Scientist: How does a nanobody grip helices whose hydrophobic side chains lie among glutamines, arginines and acidic residues? It has to cover the greasy patches while giving their polar neighbors partners in place of water.

The target is an Impact N-terminal domain-containing protein: MFDKIISDRGSRYAVSGGPARSRDEAGELLAELRRNRRFAKATHNTWAAILSGEAVRDDDGEAGASQIILQMLERADLTDHVVIVTRWYGGKHLGGDRFRHVVAAVRHYLAGIGR

The starting nanobody is: EVQLVESGGGVVQPGGSLRLSCAASGFTISDYIVYWYRQAAGIERELIASISTLGIKDYVDSVKGRFTISRDNSENTMYLQMNSLRAEDTGLYYCARMFTPEEIEARPGSDYIDYWGQGTLVTVSS

The two are predicted to dock like this:
């Protein structure tokens, strides 16, 4: 878990993740994250994973963001691992800068796990 | 110069099949995530399928089981096999290429798609 990694125009970001080998295990990671009320109330918990050679992802309302996460997992050769980018909306539209923050968040996570 | 050129569209009856092609030039198609989008009249472009650099395929629910995305790296071409076509599949079909993470970081305020094809028209009518 890497919290408070980005703040822009009131929007705040965190990034987290962990091992998962199946859709059920990925779902349990998301459920565990959401047991924390702050994350359950987040505007978006966008995520992706490569599980048994298959892409599994959810934009969770941040259209396009899970595709960016997926691309970065592929480039890092990271499989059987979920990465979750969490955003709390700050009341101002970020436009395309939301994608730049997704890339930065995932880079921070990958560096944090030695990748 | 990067180009994406769609072909294979046409008029087909409901229940029919078509195969669309997206020929890439100026880049190696297997180095990027590439997409098929479609646009019906008066509606925003809709993502329908993607194929990743590793060949991982993804589909929206409305086409799953009917459409198959594929890629031939030797021809630098992506394909969309469309079966069991319905009237609601009518539209202009685009292929598209995603920015790399490096390009997204370097271009503040940009979308995540960097190139679009010109489109090929698919009409499903009785």
């Amino acid at each position: 878990m890497f919290d408070k990694i980005i703040s822009d125009r009131g929007s705040r970001y965190a990034v987290s993740g962990g091992p998962a080998r199946s859709r059920d295990e990925a779902g349990e990671l998301l459920a565990e994250l959401r047991r924390n009320r702050r994350f359950a109330k987040a505007t978006h918990n966008t995520w992706a994973a490569i599980l048994s050679g298959e892409a599994v992802r959810d934009d969770d309302g941040e259209a396009g963001a899970s595709q960016i996460i997926l691309q970065m997992l592929e480039r890092a050769d990271l499989t059987d691992h979920v990465v979750i980018v969490t955003r709390w909306y700050g009341g101002k539209h970020l436009g395309g800068d939301r994608f730049r923050h997704v890339v930065a968040a995932v880079r921070h996570y990958l560096a944090g796990i030695g990748r | 110069e990067v180009q994406l050129v769609e072909s294979g569209g046409g008029v087909v009856q409901p229940g029919g099949s078509l195969r669309l092609s997206c020929a890439a030039s100026g880049f190696t198609i297997s180095d990027y995530i590439v997409y098929w989008y479609r646009q019906a009249a008066g509606i925003e472009r809709e993502l329908i399928a993607s194929i990743s650099t590793l060949g991982i395929k993804d589909y929206v629910d409305s086409v799953k089981g009917r459409f198959t995305i594929s890629r031939d790296n030797s021809e630098n071409t992506m394909y969309l096999q469309m079966n069991s076509l319905r009237a609601e599949d009518t539209g202009l079909y685009y292929c598209a290429r995603m920015f790399t993470p490096e390009e997204i970081e370097a271009r503040p305020g940009s979308d995540y798609i960097d190139y679009w094809g010109q489109g090929t028209l698919v009409t499903v009518s009785s």

Colleague: All structures and outcomes here are computed predictions, so real binding may differ. Numbering runs sequentially along each chain rather than by an antibody scheme. At the start, CDR1 meets target Q67 and Q71, CDR2 gathers around target E74, and CDR3 covers target I68, F99 and V103 and pairs with nearby arginines.

Scientist: What does the first round, T100->D/R107->S in the binder's CDR3, do?

Colleague: It is predicted to impair binding. D100 forms a salt bridge to target R75, which threonine only grazes, while S107 adds little contact. Binder E102 loses its own bridge to R75, and I104 leaves target I68, so the new acid may merely displace an existing partner.

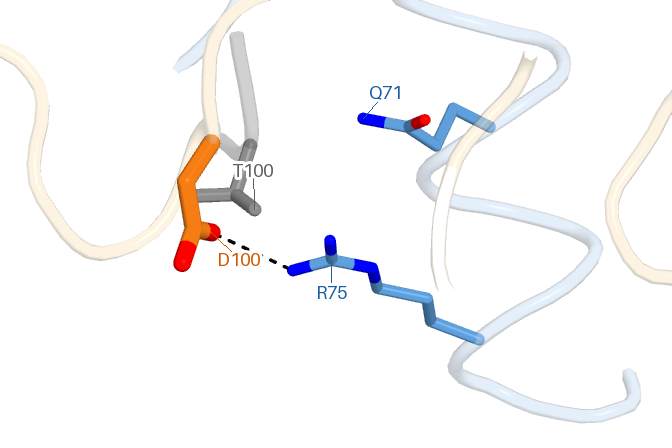
T100->D is shown near target Q71 and R75, with the old side chain gray, the new one orange and target residues blue. Each close-up shows one of several predicted models, with close polar atoms joined by dashes; a bond that most other predictions lack is treated as absent in the text.

Scientist: And L54->I/I104->P, in CDR2 and CDR3?

Colleague: Computed binding goes down sharply. Originally L54 rests on target E74, and I104 on target I68, F99, R100 and V103. The variant cannot be placed reliably, so its contacts are unknown. Proline might distort CDR3, but neither substitution is tested alone.

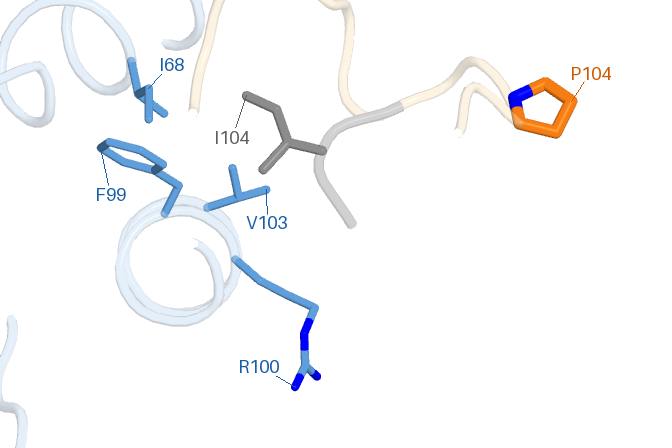
I104->P is overlaid on the earlier pose beside target I68, F99, R100 and V103.

Scientist: What about I104->Y/P108->I?

Colleague: That is predicted to destabilize the complex greatly. Tyrosine keeps target F99 and V103 but loses I68 and R100. I108 scarcely reaches target R100, where proline packs, and binder G109 loses its backbone hydrogen bond to target D97. The loop seems to fit this surface poorly with bulkier residues.

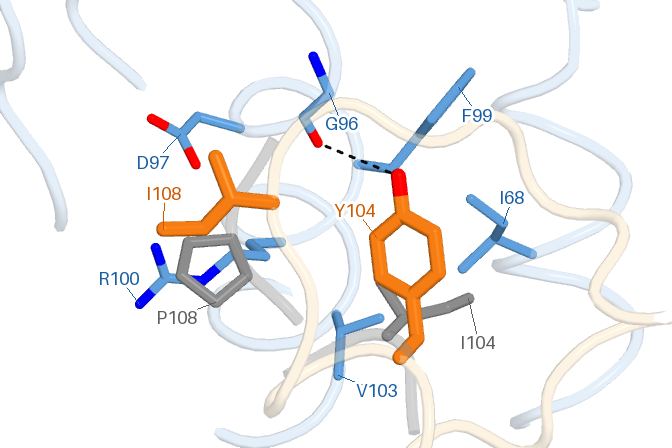
I104->Y/P108->I appears with target I68, D97, F99, R100 and V103.

Scientist: How does Y35->F/S110->F, in CDR1 and CDR3, fare?

Colleague: Computed binding is about level. F35 still lies against target Q67 without the hydroxyl's hydrogen bond, suggesting that bond is dispensable. Binder position 110 only skims the target either way.

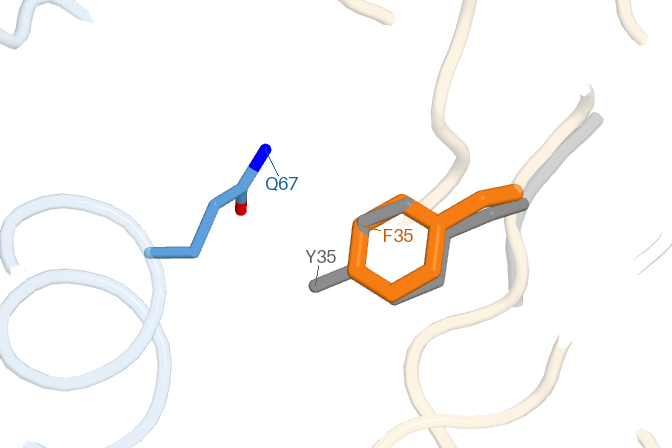
Y35->F is shown beside target Q67.

Scientist: And P108->A/Y112->F, both in CDR3?

Colleague: The pair is computed to be roughly neutral. Alanine gives up packing on target R100. F112 keeps a ring against target G64 and F99, trading I68 for Q67.

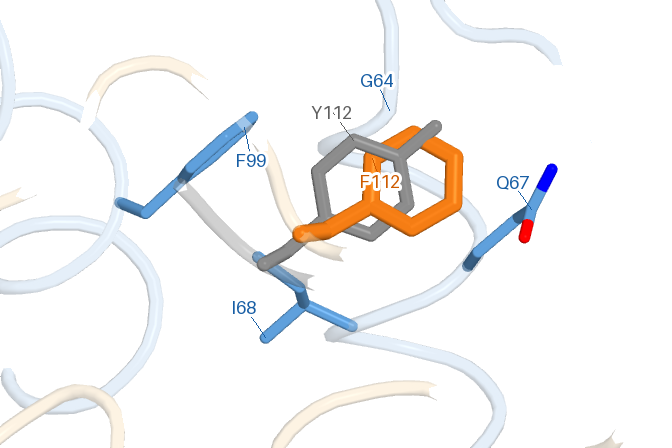
Y112->F appears with target G64, Q67, I68 and F99.

Scientist: What happens with M98->F/Y112->E in the same loop?

Colleague: Predicted binding hardly changes. F98 covers target Q67, I68 and Q71, as methionine does, while E112 loses steady contact. Its neighbors may compensate: binder D111 bridges to target R98, and I113 settles on target F99.

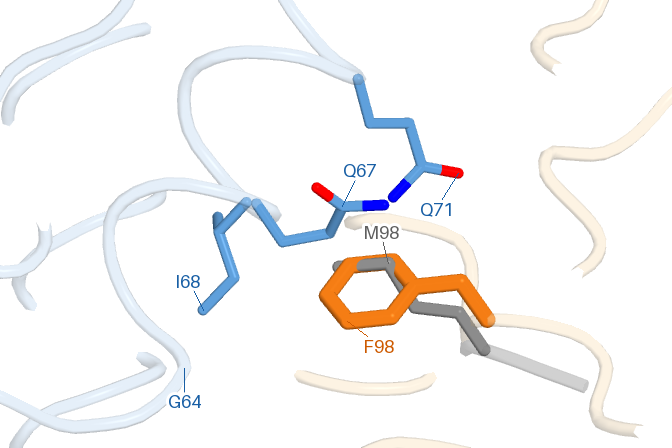
M98->F is drawn with target G64, Q67, I68 and Q71.

Scientist: And P101->Q/D111->I?

Colleague: This CDR3 pair is computed to be unfavorable. Q101 gains a backbone hydrogen bond to target Q71 but loses proline's packing on Q71 and V103. Position 111 stays peripheral. Binder E102 also loses its bridge to target R107, so the cost may spread along the loop.

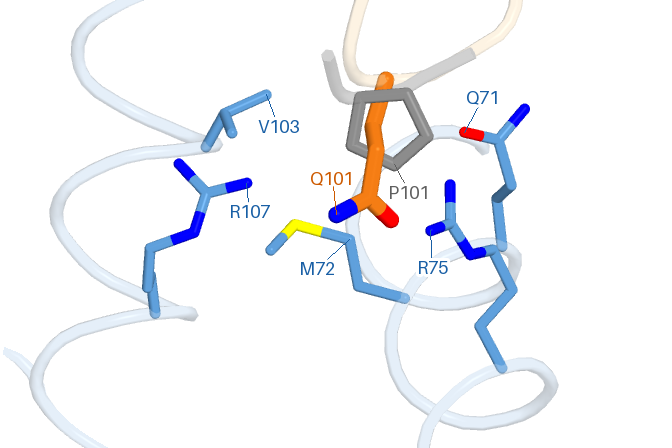
P101->Q is shown among target Q71, M72, R75 and V103.

Scientist: What does I33->W/L54->R, in CDR1 and CDR2, do?

Colleague: It is predicted to stabilize the complex, and replaces the starting nanobody as the best design so far. Where isoleucine touches only target Q71, tryptophan spans L70, Q71 and E74 and hydrogen-bonds to E74. R54 keeps leucine's packing on target E74, adding hydrogen bonds there and a salt bridge to target D77. Both combine bulk with hydrogen-bond donors, which plausibly suits this acidic edge, though their shares are unknown.

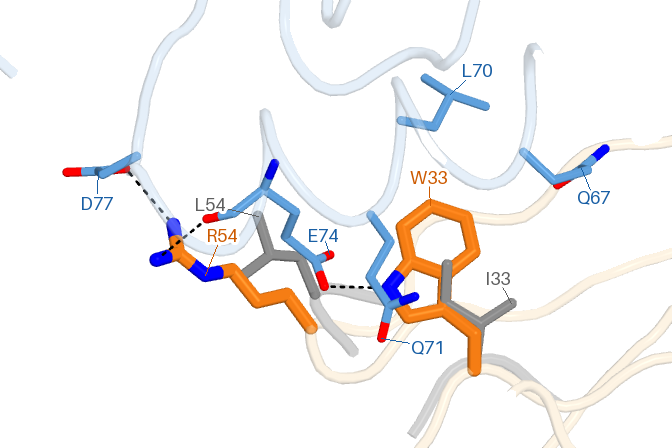
I33->W/L54->R appears with target L70, Q71, E74 and D77.

Scientist: From that design, what about M98->W/D111->V?

Colleague: Computed binding goes down. W98 keeps target Q67 and I68 but exchanges Q71 for G64, and V111 makes no lasting contact. Binder F99 loses its backbone hydrogen bond to target Q71, and P101 its packing there. Tryptophan may be large enough to shift the loop where phenylalanine fits.

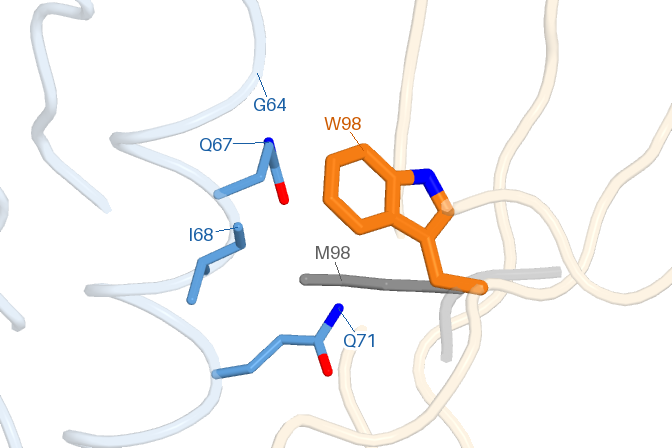
M98->W is drawn with target G64, Q67, I68 and Q71.

Scientist: And P101->A/G109->Y?

Colleague: Predicted stability is about the same. Alanine retains target M72 and V103, the latter a contact that glutamine loses, so a small nonpolar residue may suffice. Y109 drops the backbone bond to target D97, while binder P108 gains packing on target G96 and D97.

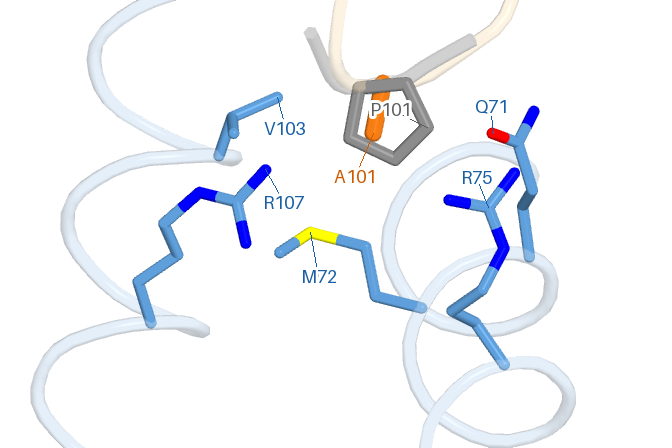
P101->A is shown among target Q71, M72, R75 and V103.

Scientist: How about W33->L/T53->D?

Colleague: It is predicted to impair binding severely. Leucine keeps only target Q71. In CDR2, threonine's hydrogen bonds to target E74 give way to a carboxylate beside that acid. Charge repulsion and lost packing probably both contribute.

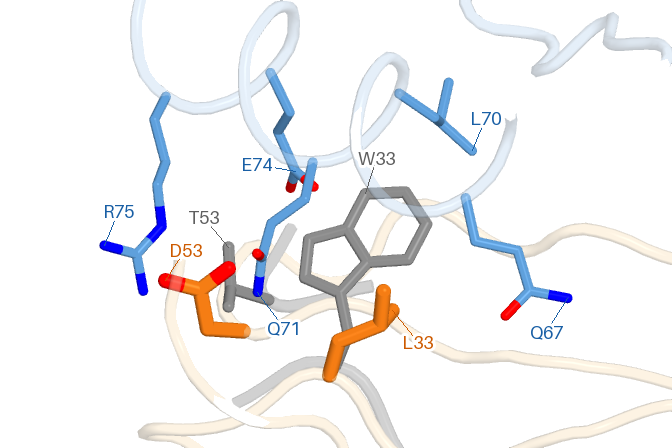
W33->L/T53->D appears with target L70, Q71 and E74.

Scientist: What does D111->T/Y112->F do?

Colleague: Computed binding holds about steady. Phenylalanine preserves tyrosine's contacts with target G64, Q67, I68 and F99, so the hydroxyl seems unnecessary. T111, like aspartate, just brushes target F99.

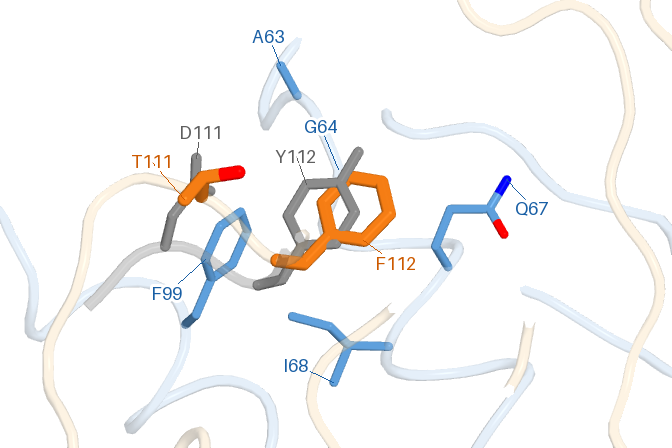
D111->T/Y112->F is drawn with target G64, Q67, I68 and F99.

Scientist: And I56->L/E105->D, in CDR2 and CDR3?

Colleague: This round is computed to be about neutral. L56 keeps target I50 and swaps A55 for E54. The shorter D105 leaves target V103 but still bridges to target R107, although binder E102 no longer does.

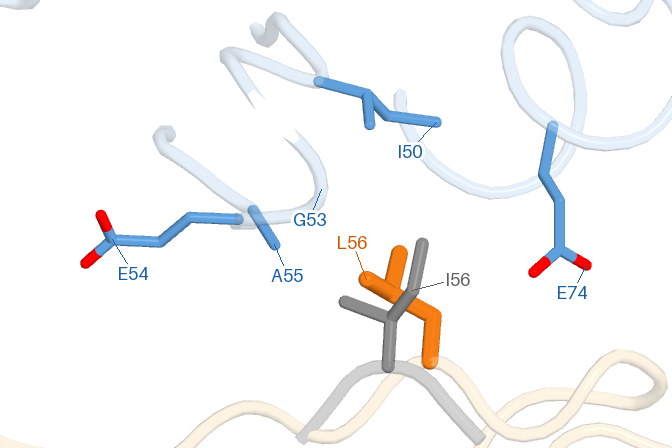
I56->L is shown near target I50, G53, E54 and A55.

Scientist: What about T53->I/E105->S?

Colleague: Little change in binding is predicted. I53 loses the side-chain hydrogen bond to target E74 but keeps the backbone one, which may matter more. S105 replaces the salt bridge to target R107 with a hydrogen bond, so charge looks optional at this position.

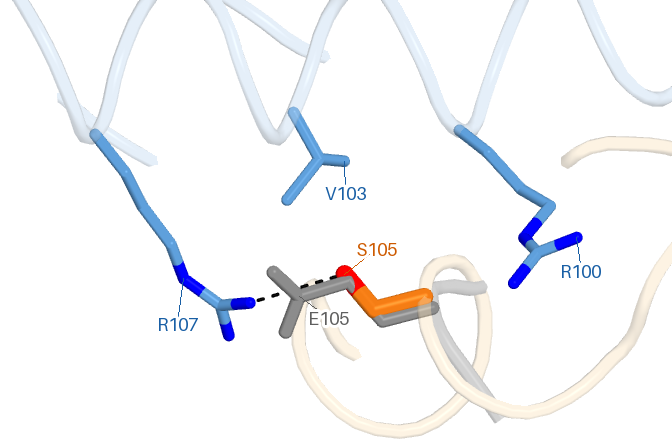
E105->S appears beside target R100, V103 and R107.

Scientist: And I56->L/D114->Q?

Colleague: Computed binding goes up, making this the best design so far. L56 lies along target G53, E54 and A55, whereas isoleucine touches I50 and A55. In CDR3, Q114 grazes target Q67, where aspartate has no stable contact. Binder framework Y37 gains a hydrogen bond to Q67, though binder D58 loses its bridge to target R57. Since L56 also appears in a neutral pair, Q114 may help indirectly, but the contacts don't settle it.

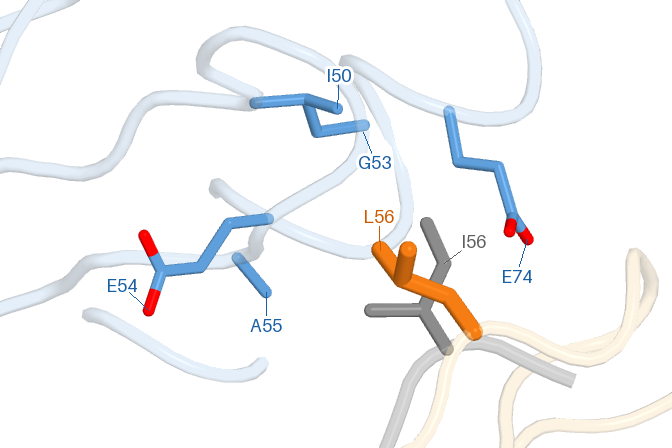
I56->L is drawn with target I50, G53, E54 and A55.

Scientist: With those carried forward, what does P101->V/E102->Q do?

Colleague: It is computed to be strongly unfavorable. Valine still covers target M72 and V103, but uncharged Q102 loses the salt bridges to target R75 and R107. That loss is the likelier cause, although it isn't isolated.

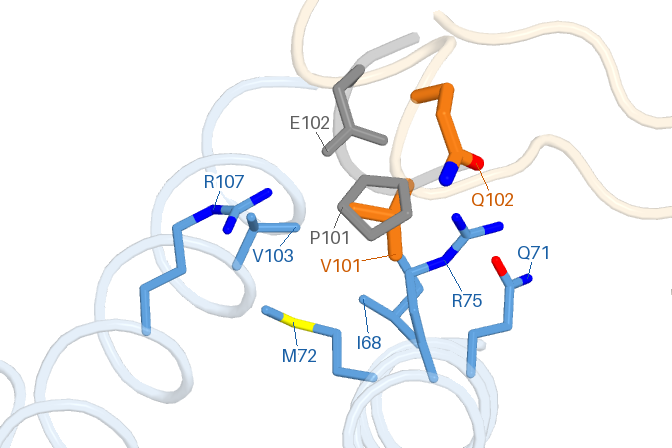
P101->V/E102->Q is shown with target M72, R75, V103 and R107.

Scientist: How does W33->I/L56->I fare?

Colleague: Predicted binding stays roughly level, so W33 and L56 remain. I33 packs against target L70 and E74 without tryptophan's hydrogen bond, I56 keeps target G53 and E54, and binder R54 loses some contacts. The contacts don't explain why these losses cost so little, but tryptophan appears replaceable here.

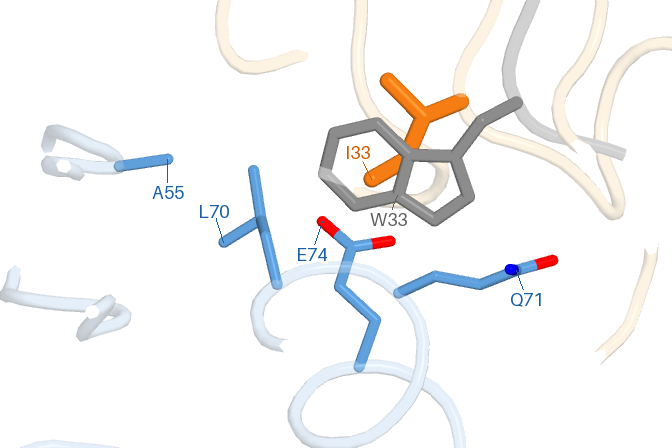
W33->I appears near target L70, Q71 and E74.

Scientist: And Y35->S/T53->K?

Colleague: The pair is predicted to destabilize the complex. Serine falls short of target Q67, where tyrosine packs. Lysine hardly reaches target E74 despite its complementary charge, and both of threonine's hydrogen bonds vanish. Opposite charge apparently cannot replace a close fit.

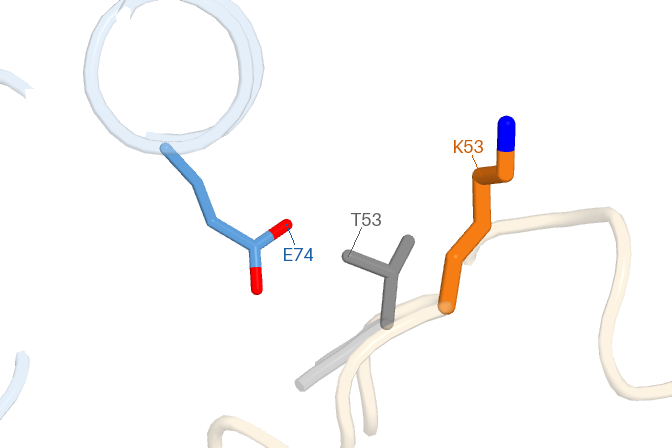
T53->K is shown beside target E74.

Scientist: Which design comes out best overall?

Colleague: The one carrying I33->W/L54->R/I56->L/D114->Q. It is predicted to improve binding greatly over the start, with a confidently modelled interface.

Its sequence is: EVQLVESGGGVVQPGGSLRLSCAASGFTISDYWVYWYRQAAGIERELIASISTRGLKDYVDSVKGRFTISRDNSENTMYLQMNSLRAEDTGLYYCARMFTPEEIEARPGSDYIQYWGQGTLVTVSS

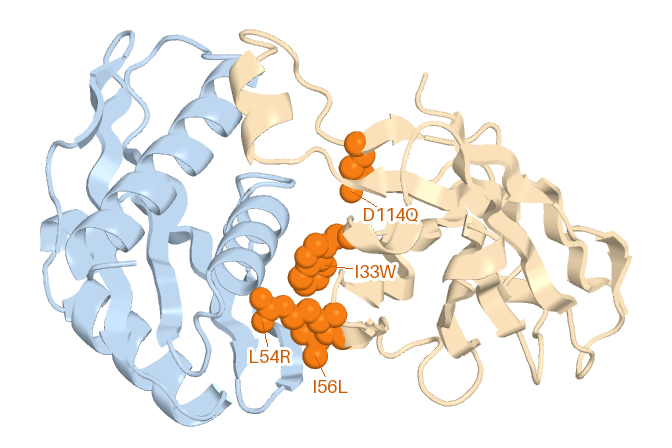
The final complex shows the target in pale blue and the binder in pale orange, with side chains that differ from the start as orange spheres.

Scientist: So what does this target want from a binder?

Colleague: Substitutions come in pairs, so individual roles are inferred. Around target L70, E74 and D77, the predictions favor a hydrophobic side chain at binder 33, arginine at 54, and an uncharged residue at 53 that preserves its backbone hydrogen bond. They also favor an aromatic at binder 35 against target Q67, leucine or isoleucine at 56, and possibly glutamine at 114.

In CDR3, they favor methionine or phenylalanine at 98, proline or alanine at 101, isoleucine at 104 on the hydrophobic patch, and glutamate at 102 between target R75 and R107. Binder positions 105 and 109 to 112 look more permissive. The predictions argue against either charge at binder 53, serine at 35, tryptophan at 98, glutamine at 101, proline or tyrosine at 104, and removing the charge at 102.